The target is a Cro/C1-type helix-turn-helix (HTH) domain from Eubacteriales, a small helical fold of a kind best known for binding DNA; the chain used here may be one domain of a longer protein. The binder is a nanobody, a single antibody domain that contacts its target mainly through three loops, CDR1, CDR2 and CDR3. No binder described here has been made or tested: the structures and the effects on binding are all computed.

Target sequence: MGYKRNLKGLRVSKGFTQKEIAKLIHMSKVTYVKKENEKSSFTVYEALDLAKILGVSVESIFLGNK
Starting nanobody sequence: QVQLQESGGGSVQAGGSLRLSCVASGSTSNIYTMDWYRQAPGKQRELVAGIGFGGNKKYGDFVKGRFTISRDNAKNTVYLQMDSLKPEDTAVYYCAAIQLLGGPRTREYWGHGTQVTVSS

Backbone model:
């Protein structure tokens, strides 16, 4: 099972739109949406930035908290 | 309550190099990005380079590989190595930082700027 439901859930629960989070990581909304939906992958650097922005571990985003 | 202080500006001839530094002080927790912008007289402020906490980098299109941004998170310092400078790089260079306040809330801080002058 991929990460898209978990990432979307975390993003929404923290109060971010896709546009807002994309802006913070210097990414176009289109590119972010593709990566959130697993149509392309995040780089390690992008994943670390995403974890910082969401205030969670990389594991929580990409592997789940269960 | 973050204060940004730039240094390293000055005058050089075309083809020369400068290294800019910016130190953040005060309540520096949760500083996410540290960026360099520039503004020449009569022009809009434009992004030169930005770097996220995890090291993700972005450069303005005009940089074309001539500048390198780096960051020391332990020192709250960002650096801009500028090589192969051209007269069109003459501008005031500003350090900027984005602090995460919780959820999508952010606060933006700016330094006072440092002059870079490139003569032909």

Residues are numbered sequentially along each chain as shown. The target surface considered here combines helical residues (Lys14, Leu24, Ile25, Tyr45, Glu46, Leu48, Asp49, Lys52 and Ile53) with loop residues Gly15, Phe16 and His26. It offers greasy patches, a few charges and some exposed backbone. The starting nanobody is the first working design, and the model does not place it reliably on the target. Each variant is compared with the working design of the moment and replaces it only if it is predicted to be better.

The first variant carries one substitution in CDR2, F53W. It is predicted to be tolerated, with no real change, and the working design stays as it is. Neither Phe53 nor Trp53 has a dependable modelled contact at this stage, so the contacts cannot explain the result. The exchange keeps a large aromatic side chain.

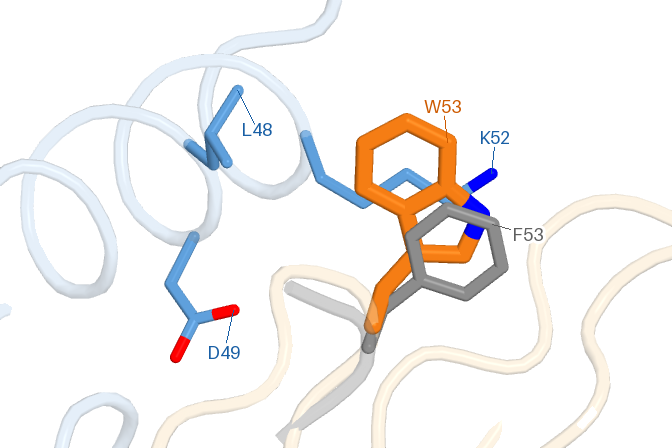
F53W near target residues Leu48, Asp49 and Lys52, with the old side chain in gray, the new one in orange and the target's residues in blue. These views use one predicted model apiece and draw its polar contacts as dashes; the discussion ignores those that don't recur across predictions.

The next variant combines two CDR2 substitutions, G52A and G54S. The pair is favored by the calculation, a plain gain, and both changes are carried forward. Ala52 makes only marginal contact with the target's Asp49. Ser54 does more: it rests against Tyr45 and Leu48, and both its backbone and its side chain hydrogen-bond to Asp49. The small hydroxyl group probably suits this polar spot, which glycine, lacking a side chain, cannot serve in the same way. The two changes are not separated here.

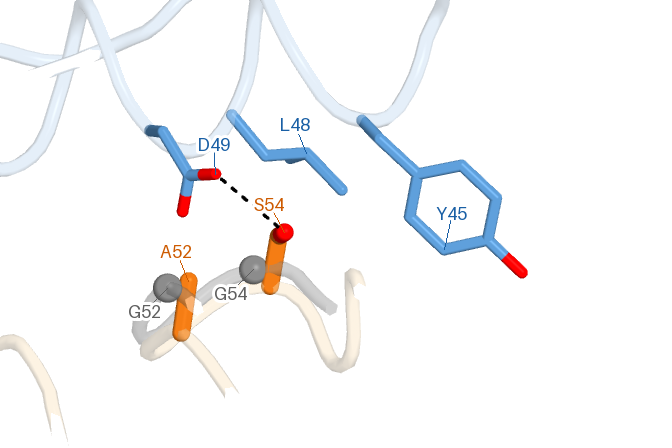
G52A and G54S near target residues Tyr45, Leu48 and Asp49.

In CDR1, a variant pairs S29D with Y32L. It is predicted to be harmless, ranking level with the working design, which is kept. Position 29 has no steady target contact before or after. Tyr32 packs against Leu24, Asp49 and Ile53 and hydrogen-bonds to the backbone of Leu24; Leu32 gives up that bond but still covers Leu24, Lys52 and Ile53. Elsewhere, Thr33 and Asp35 gain contacts with His26, while Ser54, Asn56 and Leu100 each lose one. These gains and losses may roughly cancel.

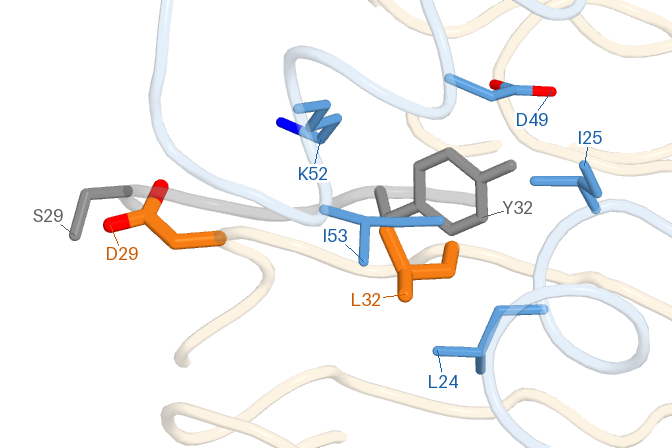
S29D and Y32L near target residues Leu24, Ile25, Asp49, Lys52 and Ile53.

Two neighbors in CDR2 change together in the next variant, F53L and S54L. The calculation strongly disfavors the pair, and neither change is kept. In the working design, Phe53 lies against Lys52 and Ser54 holds its hydrogen bonds to Asp49. The variant has no reliable placement, so the new contacts cannot be read. A likely factor is that leucine at 54 cannot replace the serine side chain's hydrogen bond, though the loss of the aromatic ring at 53 may also count.

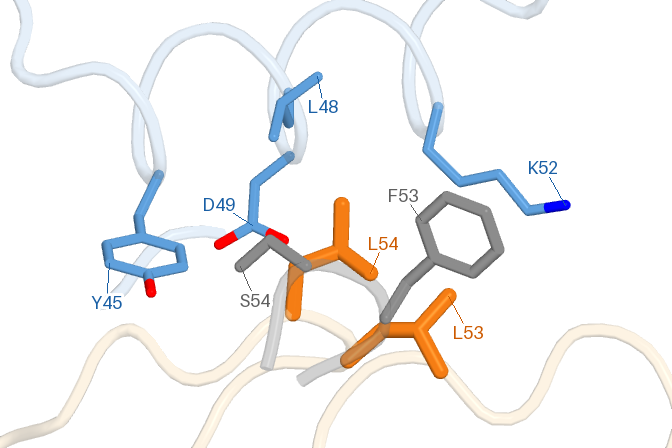
F53L and S54L near target residues Tyr45, Leu48, Asp49 and Lys52.

N30D and Y32W, both in CDR1, form the following variant. Together they are predicted to be harmful, by a plain margin, and the working design stands. Asn30 hydrogen-bonds to Lys52 beforehand, and Tyr32 has the contacts described above; neither replacement shows a dependable contact. The negative charge of Asp30 might have been expected to suit Lys52, but it does not rescue the pair. The bulk of tryptophan at 32 may be part of the problem.

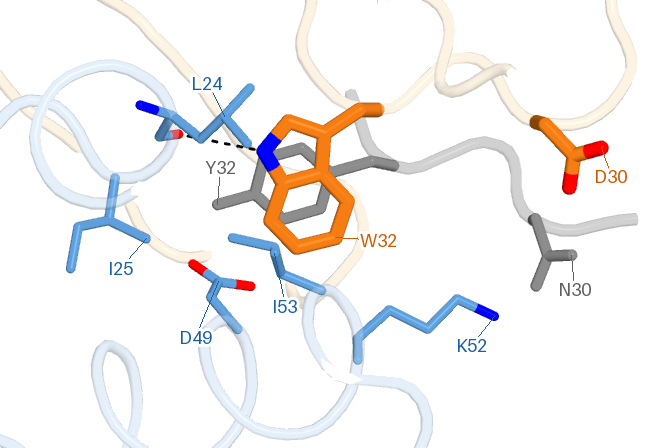
N30D and Y32W near target residues Leu24, Ile25, Asp49, Lys52 and Ile53.

A variant spanning two loops brings F53G in CDR2 and G103S in CDR3. It is predicted to be severely damaging and is set aside. Phe53 loses its whole side chain, and with it the surface that covers Lys52, which is the likelier source of trouble. Gly103 only grazes Lys14 and Phe16, so less seems to be at stake there, but the pair does not prove it.

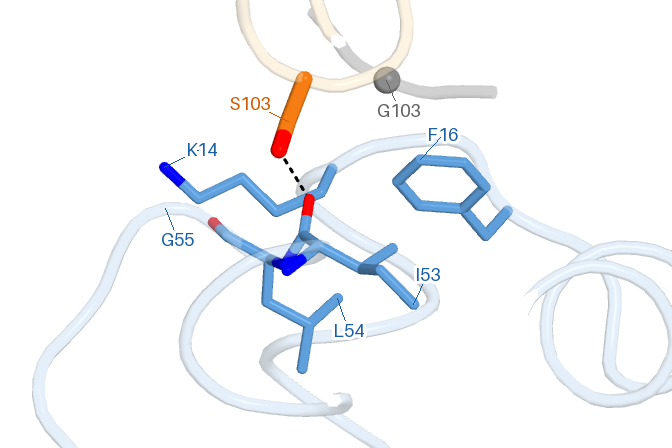
G103S near target residues Lys14, Phe16, Ile53, Leu54 and Gly55.

S54D in CDR2 is next combined with L100E in CDR3. The outcome is a large loss: the pair is disfavored by the calculation, and the working design remains. Ser54 sits beside Asp49, so an aspartate there probably sets two negative charges against each other. Leu100 packs on Lys52 and Ile53; glutamate could attract the lysine but suits the greasy isoleucine poorly. No contact of the variant is modelled with confidence.

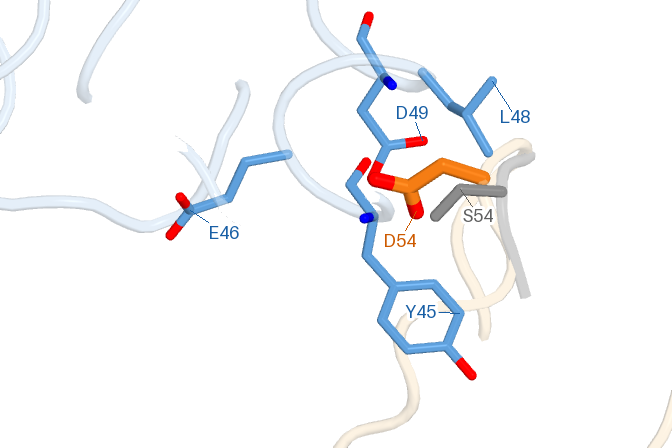
S54D, with the variant laid onto the earlier design's pose, near target residues Tyr45, Glu46, Leu48 and Asp49.

F53W now returns, alone, in a working design whose placement can be read. Once more it is predicted to be tolerated, with no meaningful change, so Phe53 is retained. Both side chains pack on Lys52. That shared contact fits the result: either aromatic ring appears able to cover the lysine.

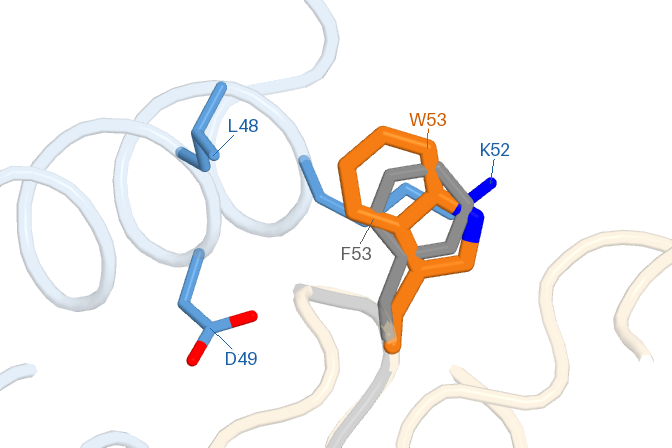
F53W in the later working design, near target residues Leu48, Asp49 and Lys52.

Another pair joins CDR1 and CDR3, Y32K with L100Y. It is predicted to be highly damaging, and both original residues stay. Tyr32 and Leu100 both rest on Ile53 in the working design, while the variant shows no dependable contacts at either position. A positively charged lysine is a poor match for greasy Leu24 and Ile53 and would also lie near Lys52. The share owed to tyrosine at 100 is unknown.

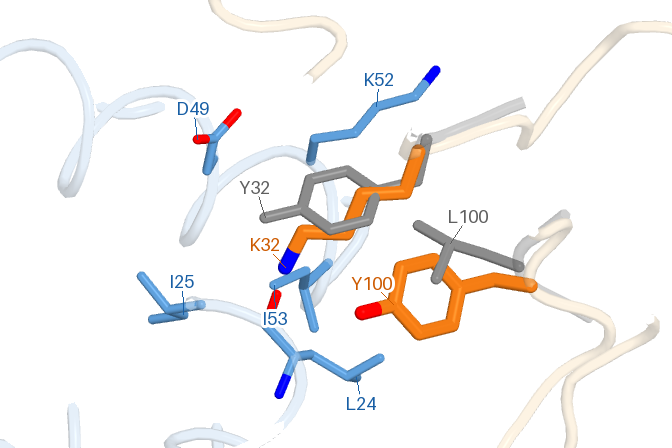
Y32K and L100Y, with the variant laid onto the earlier design's pose, near target residues Leu24, Ile25, Asp49, Lys52 and Ile53.

Returning to CDR2, the next variant holds F53Y and S54K. The calculation disfavors it by a wide margin, and the working design is unchanged. Tyrosine keeps an aromatic ring at 53, whereas lysine replaces a small side chain at 54 with a long, charged one. That size difference may be what disrupts the site. The opposite charge of nearby Asp49 evidently does not compensate, and the model gives no trustworthy contacts for either new residue.

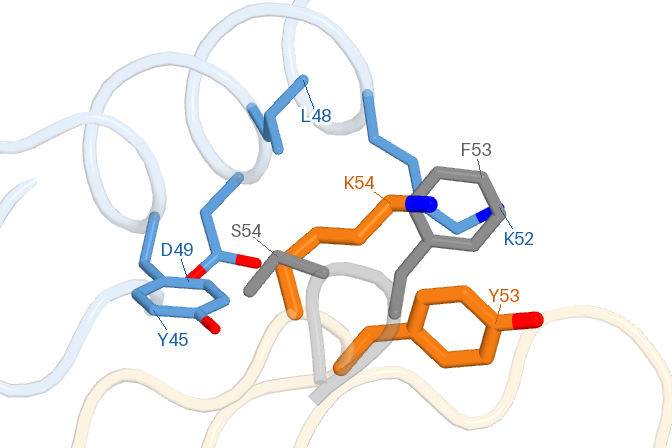
F53Y and S54K near target residues Tyr45, Leu48, Asp49 and Lys52.

Y32F in CDR1 and P104N in CDR3 come together in the following variant. The pair is predicted to be advantageous, a plain gain, and both substitutions enter the working design. Phe32 loses the hydrogen bond to the Leu24 backbone but packs more broadly, on Leu24, Ile25, Asp49, Lys52 and Ile53. Pro104 packs on Gly15, Phe16 and Glu20; Asn104 keeps the first two, hydrogen-bonds backbone to backbone with Lys14, and uses its side chain to bond the backbone of Gly15. The added polar contacts and the greasier ring may both help, but their shares cannot be divided.

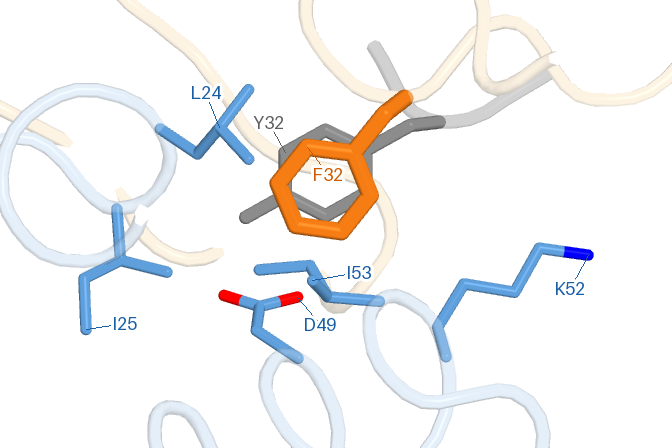
Y32F near target residues Leu24, Ile25, Asp49, Lys52 and Ile53.

F53D and S54Q are then tried side by side in CDR2. The calculation disfavors them, plainly, and they are dropped. Asp53 gains a salt bridge to Lys52 but also puts its negative charge close to Asp49. Gln54 keeps the backbone hydrogen bond to Asp49, yet loses the serine side chain's bonds to Asp49 and to the Tyr45 backbone. Those losses, with the like charges, may outweigh the salt bridge.

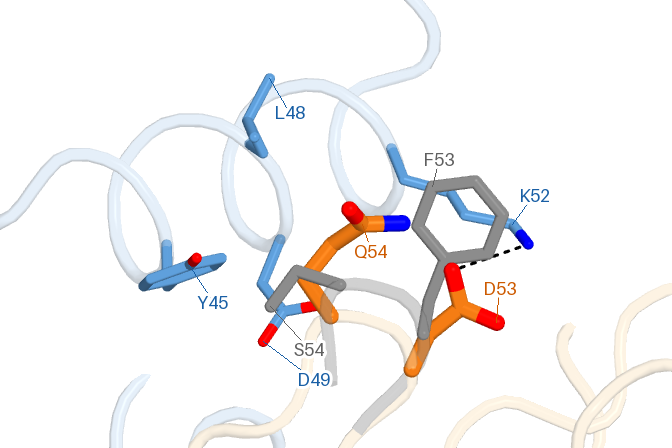
F53D and S54Q near target residues Tyr45, Leu48, Asp49 and Lys52.

The next variant joins N56I in CDR2 to G103W in CDR3. It is predicted to be harmful, to a plain degree, and the working design holds. On contacts alone this is surprising: Ile56 touches His26 and Glu46 as well as Tyr45, and Trp103 packs on Ser13 and Lys14. However, Asp35 loses its hydrogen bond to His26. That loss may contribute, but the contacts do not settle the matter.

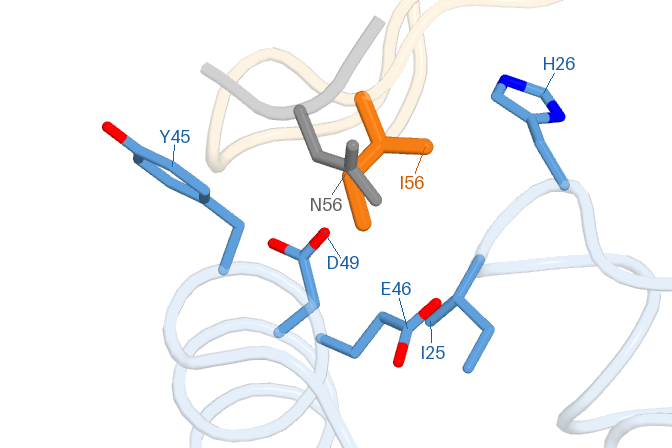
N56I near target residues Ile25, His26, Tyr45, Glu46 and Asp49.

A single CDR3 substitution follows, N104Y. It is predicted to be severely damaging, and Asn104 stays. The asparagine's contacts with Lys14, Gly15 and Phe16 are no longer modelled reliably. Tyrosine is much larger and probably cannot take the place of the compact polar side chain. As the only change, it can be blamed directly for the loss.

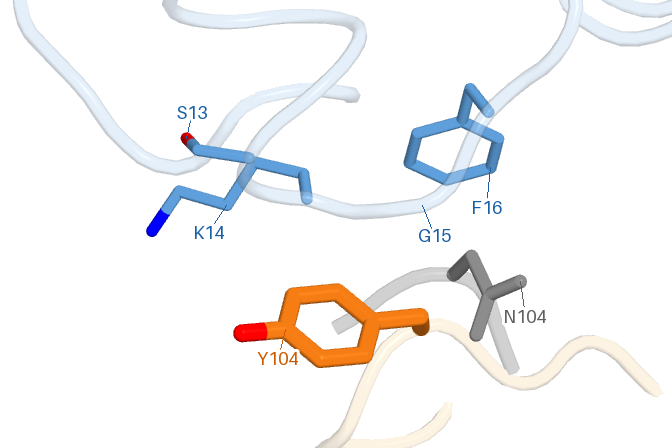
N104Y near target residues Ser13, Lys14, Gly15 and Phe16.

T33S in CDR1 is paired with S54G in CDR2. The pair is predicted to be damaging, a plain loss, and neither change is adopted. Thr33 has only slight contact with Leu24 and His26, and Ser33 has none that is steady. Gly54 keeps the backbone hydrogen bond to Asp49 but, without a side chain, loses the other bonds and the packing on Tyr45. A new bond from Asn56 to the Ile25 backbone does not make up the difference.

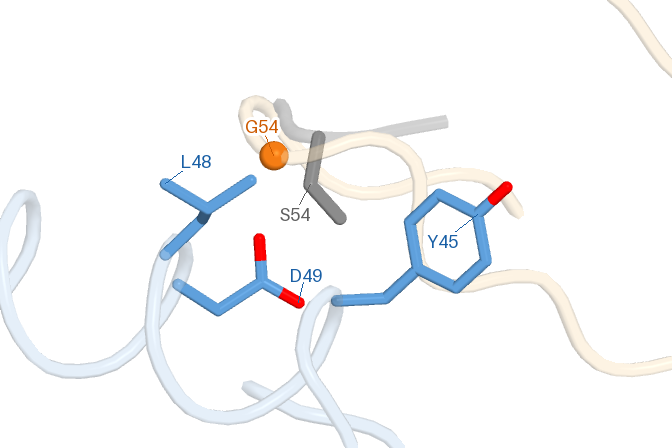
S54G near target residues Tyr45, Leu48 and Asp49.

T33S is then tested alone. It is strongly favored by the calculation, a large gain, and becomes part of the working design. The contacts explain little of this: Ser33 loses the slight touch on Leu24 and His26, while Ser54 regains packing on Leu48. The comparison with the preceding variant is more instructive. With Ser33 present in both, serine at 54 is predicted to be much better than glycine.

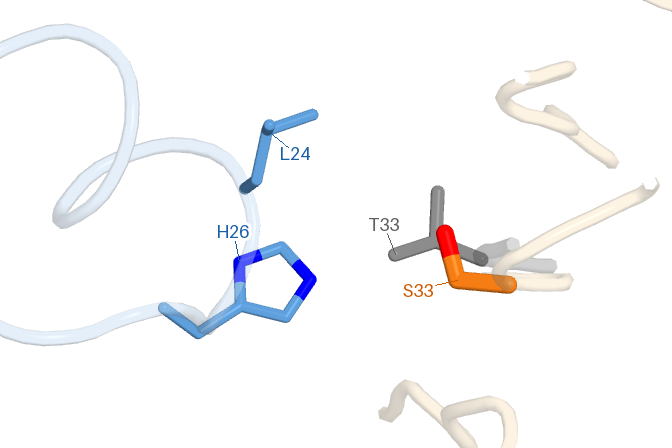
T33S near target residues Leu24 and His26.

I98K, in CDR3, is also tried alone. It is predicted to be harmful, a plain loss, and Ile98 remains. Ile98 only brushes Leu24, whereas Lys98 packs on it, so more contact does not mean a better result. A charged side chain is probably a poor partner for a greasy leucine.

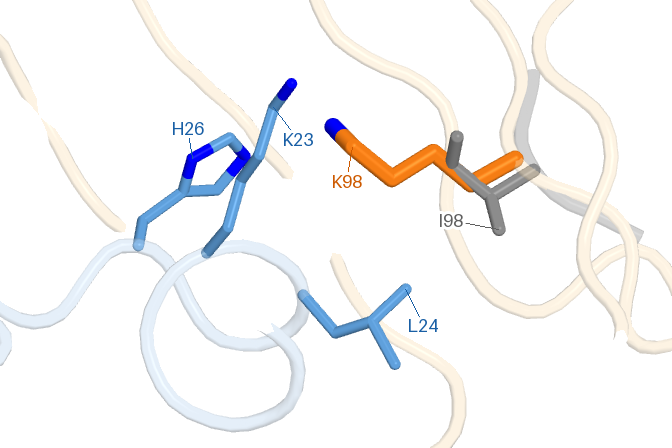
I98K near target residues Lys23, Leu24 and His26.

The overall best is therefore the design with T33S added. It differs from the start by Y32F, T33S, G52A, G54S and P104N, and is predicted to be far better, with moderate confidence in its modelled interface.

Final nanobody sequence: QVQLQESGGGSVQAGGSLRLSCVASGSTSNIFSMDWYRQAPGKQRELVAGIAFSGNKKYGDFVKGRFTISRDNAKNTVYLQMDSLKPEDTAVYYCAAIQLLGGNRTREYWGHGTQVTVSS

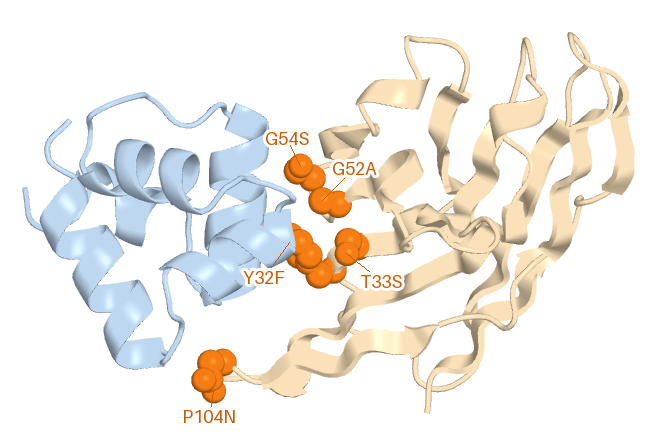
The whole final complex, with the target in pale blue, the binder in pale orange and the side chains that differ from the start as orange spheres.

Taken together, the predictions favor a binder that meets this target with greasy or aromatic side chains over Leu24, Lys52 and Ile53, and small polar ones beside Asp49 and Gly15. At 32, phenylalanine is the carried choice and leucine is tolerated in a pair; tryptophan and lysine appear only in losing pairs. At 53, phenylalanine and tryptophan are interchangeable, while leucine, glycine, tyrosine and aspartate occur only in losing pairs, so their own effects are uncertain. Position 54 calls for serine: glycine is clearly worse, and larger or charged replacements fare badly in company. Position 104 favors compact, polar asparagine over tyrosine, and 33 favors serine over threonine for reasons the contacts leave open. Leu100 is best left greasy, as far as its paired tests show, and Ile98 should not become lysine. Asp35, bonded to His26, and Asn56, packed on Tyr45, complete the modelled interface. The main things to avoid are bulk at 54 and 104, negative charge near Asp49, and counting contacts as if each were a gain.